Client: The target is a bacterial toxin: MSEFDWNDEKNLFLEKTRGIGFEDVVFHIHNGDVLDVIRHPDKDRYPNQNIIILNVEGYVYLVPYVKEKGTRFLKTIIPSRKATREYLA
The starting nanobody, numbered sequentially along its chain, is: QVQLVESGGGLVQAGDSLRLSCAASGRTSRINAMAWFRQAPGKEREFVAAINLRRGSTYYADSVRGRFTISKDNAKNTVNLRMNSLKSEDTAIYYCAALATEEDSTGEPVDEEIYWGQGTQVTVSS

Computed backbone of the complex, before any changes:
């Protein structure tokens, strides 16, 4: 049972086009770069979804995930200018 | 909510060129990047090329670098893959893919989805 999981093709897509993949997320989580973990604002549609607020070298990414049987399934990695201002300004 | 239609596949000889096109329709304003993947018989689907639609930056698998070019049509939601110097190893079904933002009812992003086309066959004979 893995601590984290993700869609491998999405991971490749994100790495190639955004310069960051889920392995980078796991590294930064373990490196103590998590600024916050929040519930998804739309609790009615996404009751099991949380968002990791992650500092990646001075820029903040939102990492939505769902938790299943002790595994956090990472959904995507979204750069956020707004969260960068809110958490690192 | 995004539909992708590939075209331009066919049978060619080694050394030939071929141009694939992928047209996106539906909620295309949410598409952040598009890519080509391919799958040869009995193998896993593999990455070929990608383009970031906002920045225009392009990315290639090592096996195709220098031979293939991905580009976008600025007037349309279409990306192309120009394939030069084709080899028998390039024989595969080529799939267009798009990475698009999924938002909740308040406009907040909740996920990003990969949308896939139906695929177009490219066969390279010796």
């Amino acid at each position: 049972m893995s601590e984290f999981d993700w869609n491998d093709e999405k991971n490749l897509f994100l790495e190639k086009t955004r310069g960051i993949g889920f392995e980078d997320v796991v590294f930064h989580i373990h490196n103590g770069d998590v600024l916050d973990v929040i519930r998804h604002p739309d609790k009615d549609r996404y009751p099991n979804q949380n968002i990791i607020i992650l500092n990646v070298e001075g820029y903040v990414y939102l990492v939505p995930y769902v938790k299943e049987k002790g595994t956090r399934f990472l959904k995507t990695i979204i750069p956020s200018r707004k969260a960068t201002r809110e958490y690192l300004a | 909510q995004v539909q992708l239609v590939e075209s331009g596949g066919g049978l060619v000889q080694a050394g030939d060129s071929l141009r694939l096109s992928c047209a996106a329709s539906g909620r295309t304003s949410r598409i952040n990047a598009m890519a080509w993947f391919r799958q040869a018989p009995g193998k896993e689907r593999e990455f070929v090329a990608a383009i970031n639609l906002r920045r225009g930056s392009t990315y290639y698998a090592d096996s195709v670098r220098g031979r293939f070019t991905i580009s976008k049509d600025n007037a349309k939601n279409t990306v192309n893959l120009r394939m030069n110097s084709l080899k028998s190893e390039d024989t595969a079904i080529y799939y267009c893919a798009a990475l698009a933002t999924e938002e909740d009812s308040t406009g907040e992003p909740v996920d990003e989805e990969i949308y896939w086309g139906q695929g177009t066959q490219v066969t390279v004979s010796s």

Consultant: The structures and binding effects here are computational estimates, which only experiments could confirm.

Client: The first variant is Y59N+E112W. The binder's Y59, in CDR2, lies against the toxin's K16 and T17. E112, in CDR3, forms a salt bridge with R18 and hydrogen bonds with K10 and T76. What happens?

Consultant: It ranks much lower than the start, which remains the reference. N59 loses T17, and W112 reaches K10, L14, K75 and T76 but cannot pair with R18. Losing the ring, the charge or both may be responsible.

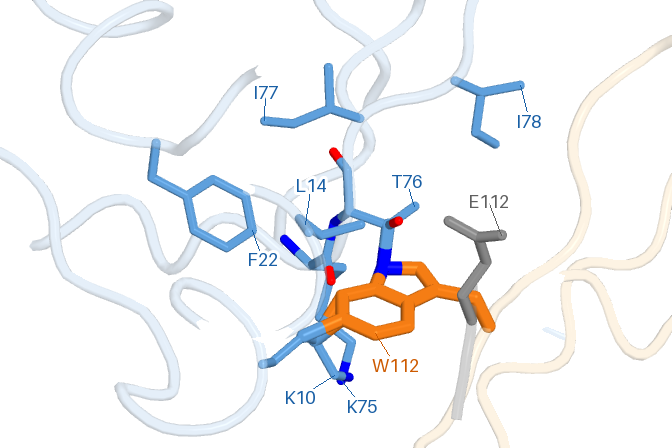
E112W near toxin K10, L14, K75 and T76, with the old side chain gray, the new one orange and the target blue. Throughout, dashed lines are the polar contacts of just the one model drawn; the text follows the consensus of the predictions, so the two can differ.

Client: What about N52K+P109V? N52 in CDR2 hydrogen-bonds to the backbone of toxin T17, and P109 in CDR3 touches toxin I78.

Consultant: This is predicted to bind better and becomes the reference. K52 keeps the hydrogen bond and also leans against T17, while V109 stays on I78. Lysine's longer chain may give a closer fit, though the swaps are not tested separately.

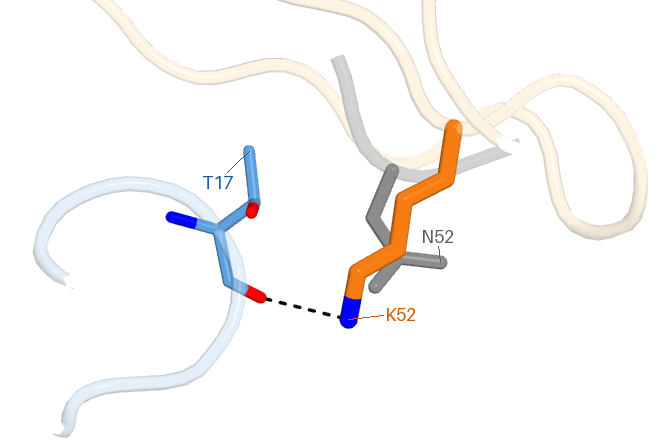
N52K beside toxin T17.

Client: And A35F+K52H? A35 in CDR1 touches toxin F13, and K52 holds T17.

Consultant: The pair is expected to hurt badly, so the reference stays. F35 contacts F13 and T17, but H52 makes no lasting contact, and the binder's Y59 loses T17. Histidine may lack the reach, or the added ring at 35 may crowd the toxin's helix.

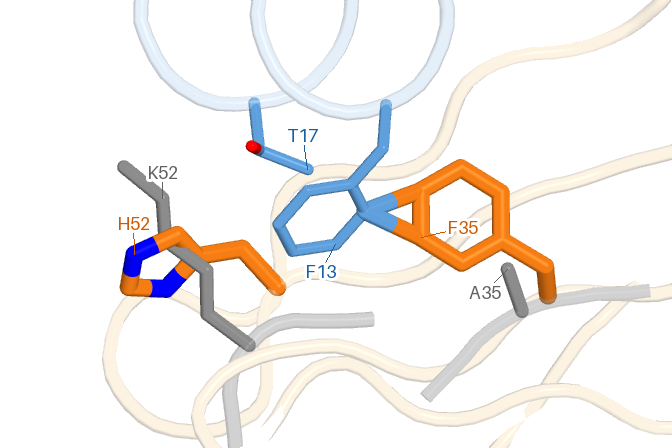
A35F+K52H with toxin F13 and T17.

Client: E102V+V110I is all in CDR3. E102 grazes toxin Y46, while V110 touches H40 and Y46 and bonds to Q49 through its backbone.

Consultant: It ranks higher, and both swaps carry forward. V102 has no consistent partner, and I110 lies against Y46 and Q49 without that backbone bond. The contacts do not explain the gain.

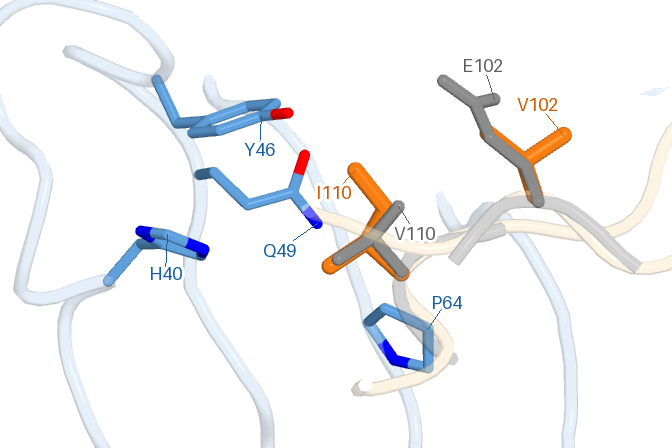
E102V+V110I with toxin H40, Y46, Q49 and P64.

Client: How does L99I+E112D fare? L99 in CDR3 rests on toxin F13, and E112 engages K10, R18 and T76.

Consultant: Predicted binding improves, making this the reference. I99 touches K10 as well as F13. D112 forms salt bridges with both K10 and R18, keeps the T76 hydrogen bond and meets I78. The shorter acid may sit better between the positive charges, although I99 could also contribute.

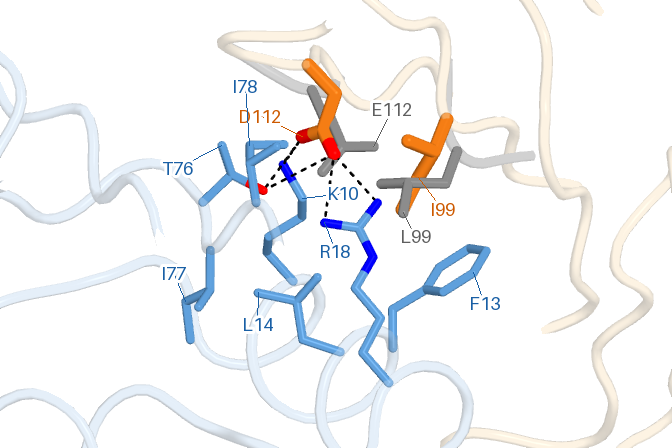
L99I+E112D among toxin K10, F13, R18, T76 and I78.

Client: Next is N32D+D111N. N32 in CDR1 only brushes toxin R18. D111 in CDR3 hydrogen-bonds to H40, touches P64 and pairs with K75.

Consultant: These swaps are expected to help, and they join the reference. D32 makes a salt bridge with R18. N111 gives up the K75 pairing but hydrogen-bonds to H40 and Q49 and lies against Y46, while the backbone of binder I110 now bonds to H40. Both the new charge pair and these hydrogen bonds are plausible contributors.

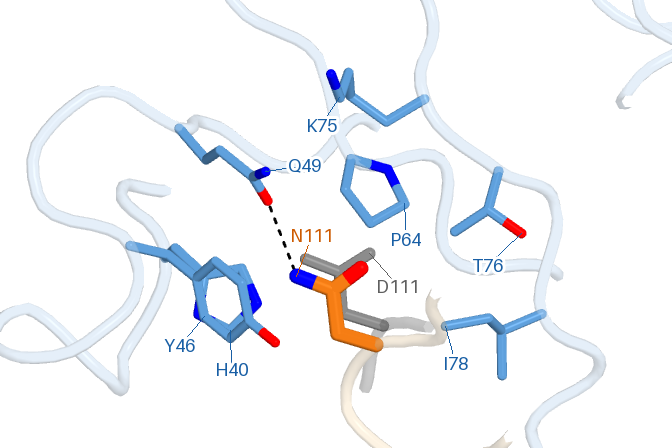
D111N with toxin H40, Y46, Q49, P64 and K75.

Client: What of T101L+V109P? T101 in CDR3 has no regular partner, and V109 touches toxin I78.

Consultant: The ranking is about level, so the reference stands. L101 just skims R18, and P109 skims L62 and I78. Unless the effects cancel, neither position seems decisive, which hints that K52 matters more than V109 in their shared gain.

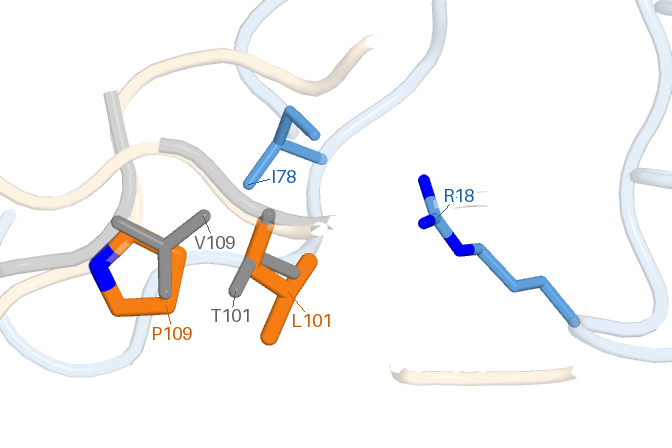
T101L+V109P near toxin R18 and I78.

Client: Consider A33I+N111H. A33 in CDR1 sits against toxin F13 and T17, and N111 bonds to H40 and Q49.

Consultant: That ranks far lower and is set aside. I33 keeps the same partners. H111 touches H40, Y46, P64 and T76 and still bonds to Q49, but no longer to H40. Both side chains are larger, so crowding is possible at either site.

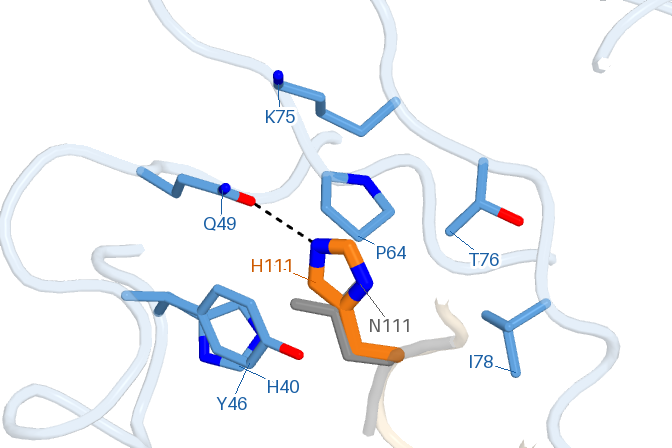
N111H with toxin H40, Y46, Q49, P64 and T76.

Client: What does E108Y+D112Q do? E108 in CDR3 lies against toxin K82, and D112 pairs with K10 and R18.

Consultant: It is predicted to bind much worse and is dropped. No reliable bound arrangement emerges, so its contacts are unknown. Removing acids that face positive residues is a likely cause, but only on chemical grounds.

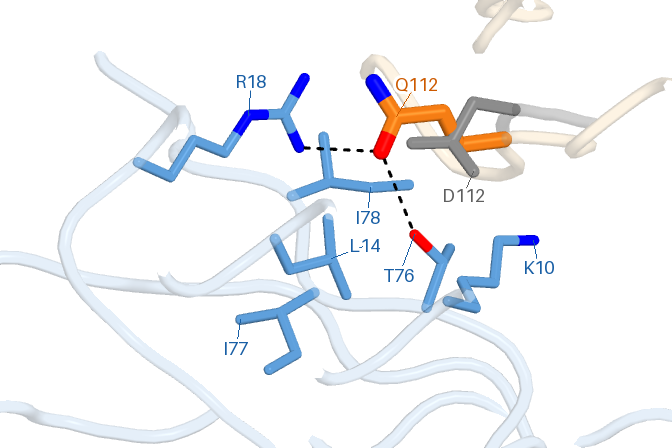
D112Q with toxin K10, R18, T76 and I78.

Client: And Y59F+V102P? Y59 covers toxin K16 and T17, while V102 grazes the toxin's R45 and Y46.

Consultant: This falls far below the reference, which holds. F59 keeps both partners and P102 touches toxin R45, but the backbone bond from binder I110 to H40 disappears. Proline may reshape CDR3, or tyrosine's hydroxyl may matter in a way the contacts do not show.

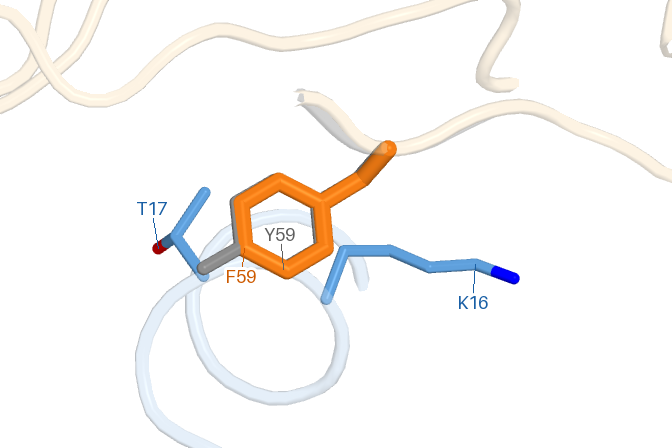
Y59F against toxin K16 and T17.

Client: I110M+N111K changes neighbors. I110 touches toxin H40 and bonds to it through its backbone, and N111 bonds to H40 and Q49.

Consultant: Together they are expected to hurt greatly, and neither is kept. M110 spreads over H40, P41, I51 and L62, and K111 touches Y46, but their hydrogen bonds are gone. Broader greasy contact apparently cannot replace those bonds, and lysine may be unwelcome near toxin K75.

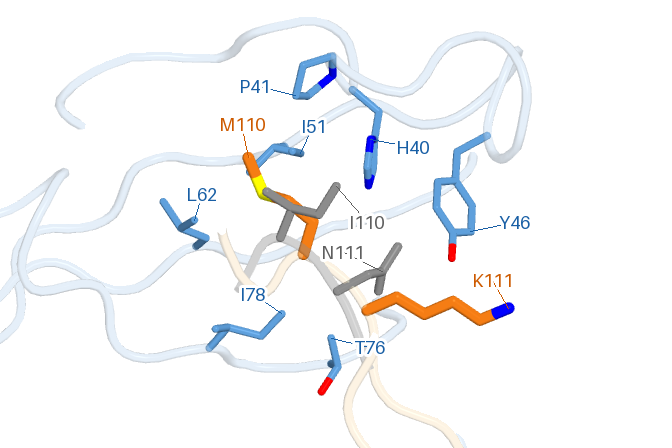
I110M+N111K with toxin H40, P41, Y46, I51 and L62.

Client: How about A35P+I110P, given that A35 touches toxin F13 and I110 holds H40?

Consultant: It ranks much lower, leaving the reference in place. P35 still meets F13, but the binder's F37 and A97 lose it. P110 leaves H40 for I78. Proline has no backbone hydrogen to donate and restricts the chain's shape, so it could disturb either site.

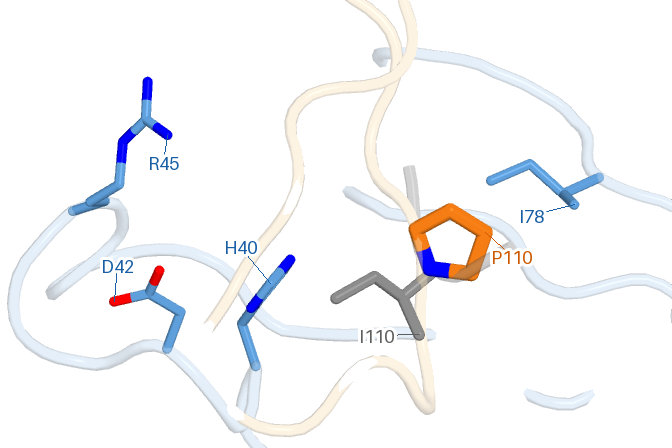
I110P with toxin H40, D42, R45 and I78.

Client: Then D32N+I110T? D32 pairs with toxin R18, and I110 both touches and bonds to H40.

Consultant: The prediction is for worse binding, so the reference is unchanged. N32 only brushes R18, and T110 keeps the backbone bond but loses the snug contact with H40. Both the charge and the hydrophobic bulk may be useful.

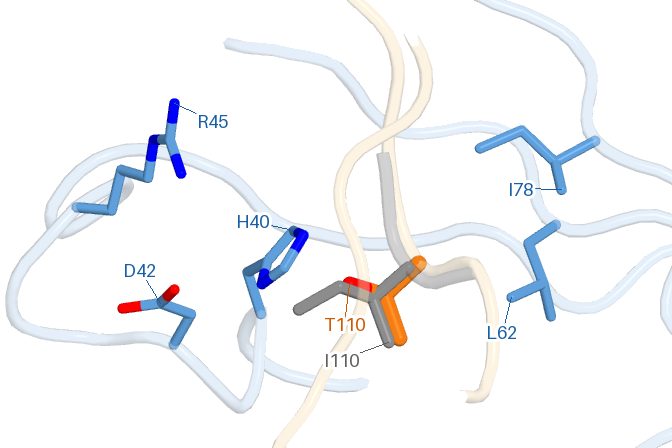
I110T near toxin H40, L62 and I78.

Client: What happens with E108D+I114M? E108 touches toxin K82, and I114 in CDR3 rests against K10 and F13.

Consultant: There is little predicted difference, and the reference stays. D108 forms a salt bridge with K82, and M114 adds E9 to its partners. These extra contacts seem to bring no net benefit.

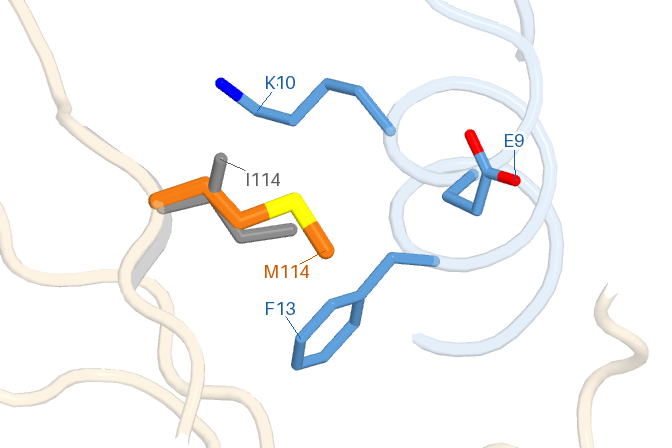
I114M beside toxin E9, K10 and F13.

Client: And A97L+D112N? A97, at the base of CDR3, touches toxin F13, while D112 engages K10, R18 and T76.

Consultant: It ranks far lower and is not adopted. L97 loses F13, as do the binder's F37 and I114, suggesting that leucine disrupts the fit around that ring. N112 hydrogen-bonds to K10 and T76 but makes no salt bridges. Every neutral residue tried at 112 accompanies a large drop, though always alongside another swap.

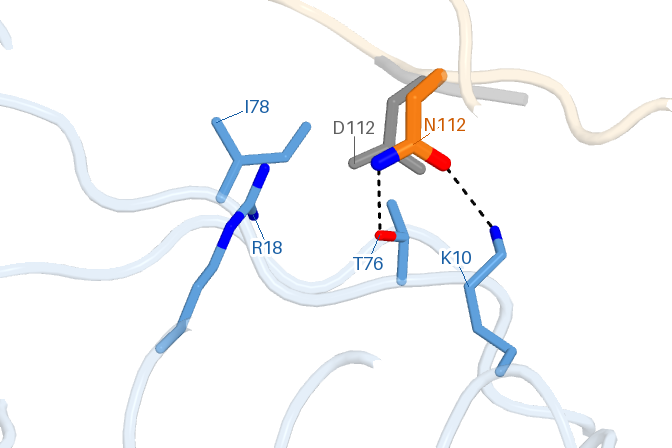
D112N with toxin K10, R18, T76 and I78.

Client: Where does D32L+I99V land? D32 pairs with toxin R18, and I99 touches K10 and F13.

Consultant: It is predicted to bind far worse, so the reference remains. L32 hardly reaches R18, V99 loses K10, and the binder's A97 and I114 lose F13. The missing salt bridge and a looser fit around F13 could both contribute.

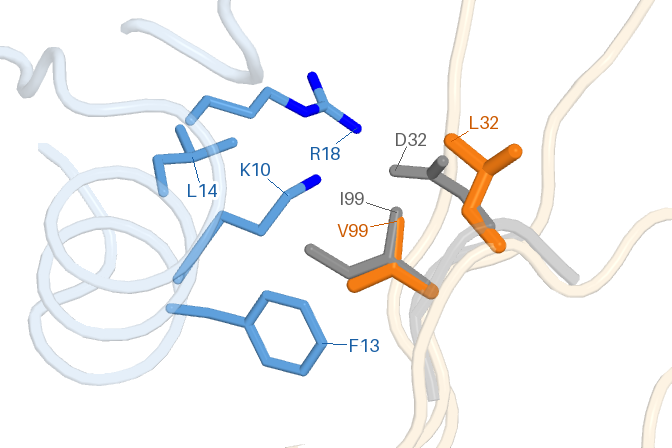
D32L+I99V with toxin K10, F13, L14 and R18.

Client: What about Y59R+N111S? Y59 lies on toxin K16 and T17, and N111 bonds to H40 and Q49.

Consultant: The swaps are expected to hurt severely and are discarded. R59 bonds to the backbone of K16 but brings a positive charge close to that lysine. S111 touches Y46 without the hydrogen bonds, perhaps because it is too short. Either change could explain the drop.

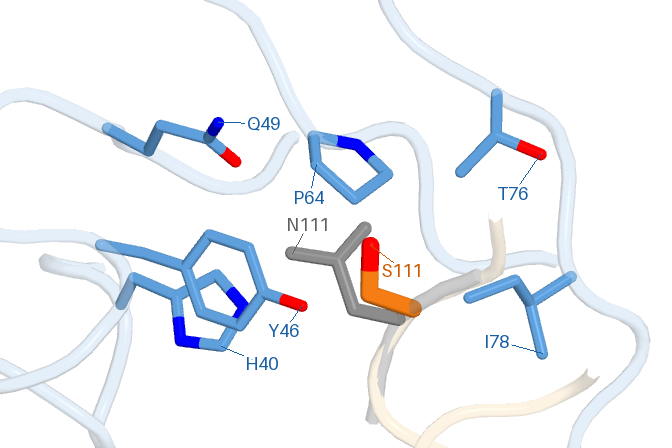
N111S with toxin H40, Y46 and Q49.

Client: And V109I+I114M? V109 touches toxin I78, and I114 touches K10 and F13.

Consultant: It ranks about the same, and the reference holds. I109 stays on I78, and M114 again adds E9. Both positions appear to tolerate similar hydrophobic side chains.

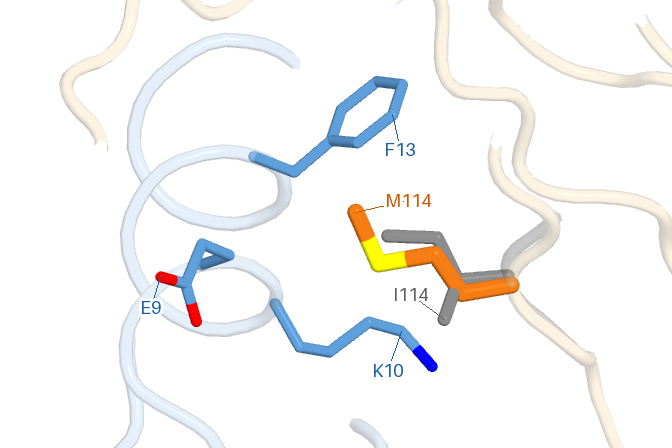
I114M against toxin E9, K10 and F13.

Client: Which design is best overall?

Consultant: The one carrying N32D+N52K+L99I+E102V+P109V+V110I+D111N+E112D. It ranks far higher than the start, with a confidently predicted interface: QVQLVESGGGLVQAGDSLRLSCAASGRTSRIDAMAWFRQAPGKEREFVAAIKLRRGSTYYADSVRGRFTISKDNAKNTVNLRMNSLKSEDTAIYYCAAIATVEDSTGEVINDEIYWGQGTQVTVSS

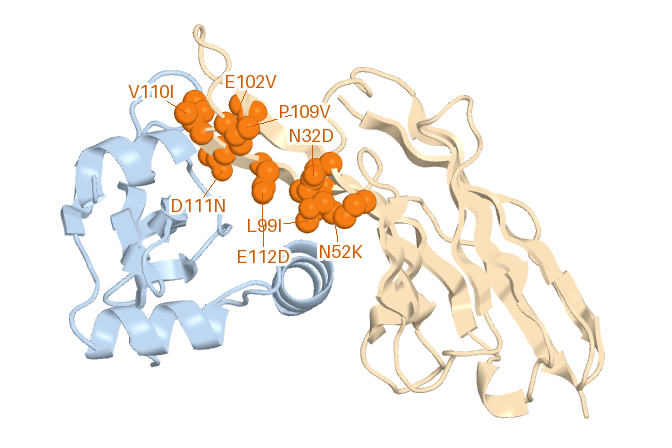
The final complex, with the toxin pale blue, the nanobody pale orange and the side chains that differ from the start as orange spheres.

Client: So what does this toxin want from a binder?

Consultant: The predictions favor a close, largely hydrophobic fit around the toxin's helical F13, with small alanines at binder positions 33, 35 and 97 alongside F37, I99 and I114. Further along that helix, binder Y59 covers K16 and T17, and K52 bonds to the T17 backbone.

They also favor acids facing the toxin's positive residues, with binder D112 pairing with K10 and R18, and D32 with R18. At the toxin's loops, the preferred binder residues are hydrophobic I110 against H40 and the neutral amide N111, which bonds to H40 and Q49. Binder positions 109 and 114 look more forgiving.

The predictions argue against neutralizing binder positions 32 or 112, enlarging those alanines, replacing Y59 or N111, or placing proline at 35, 102 or 110. Since every variant pairs two swaps, each single-position preference remains an inference.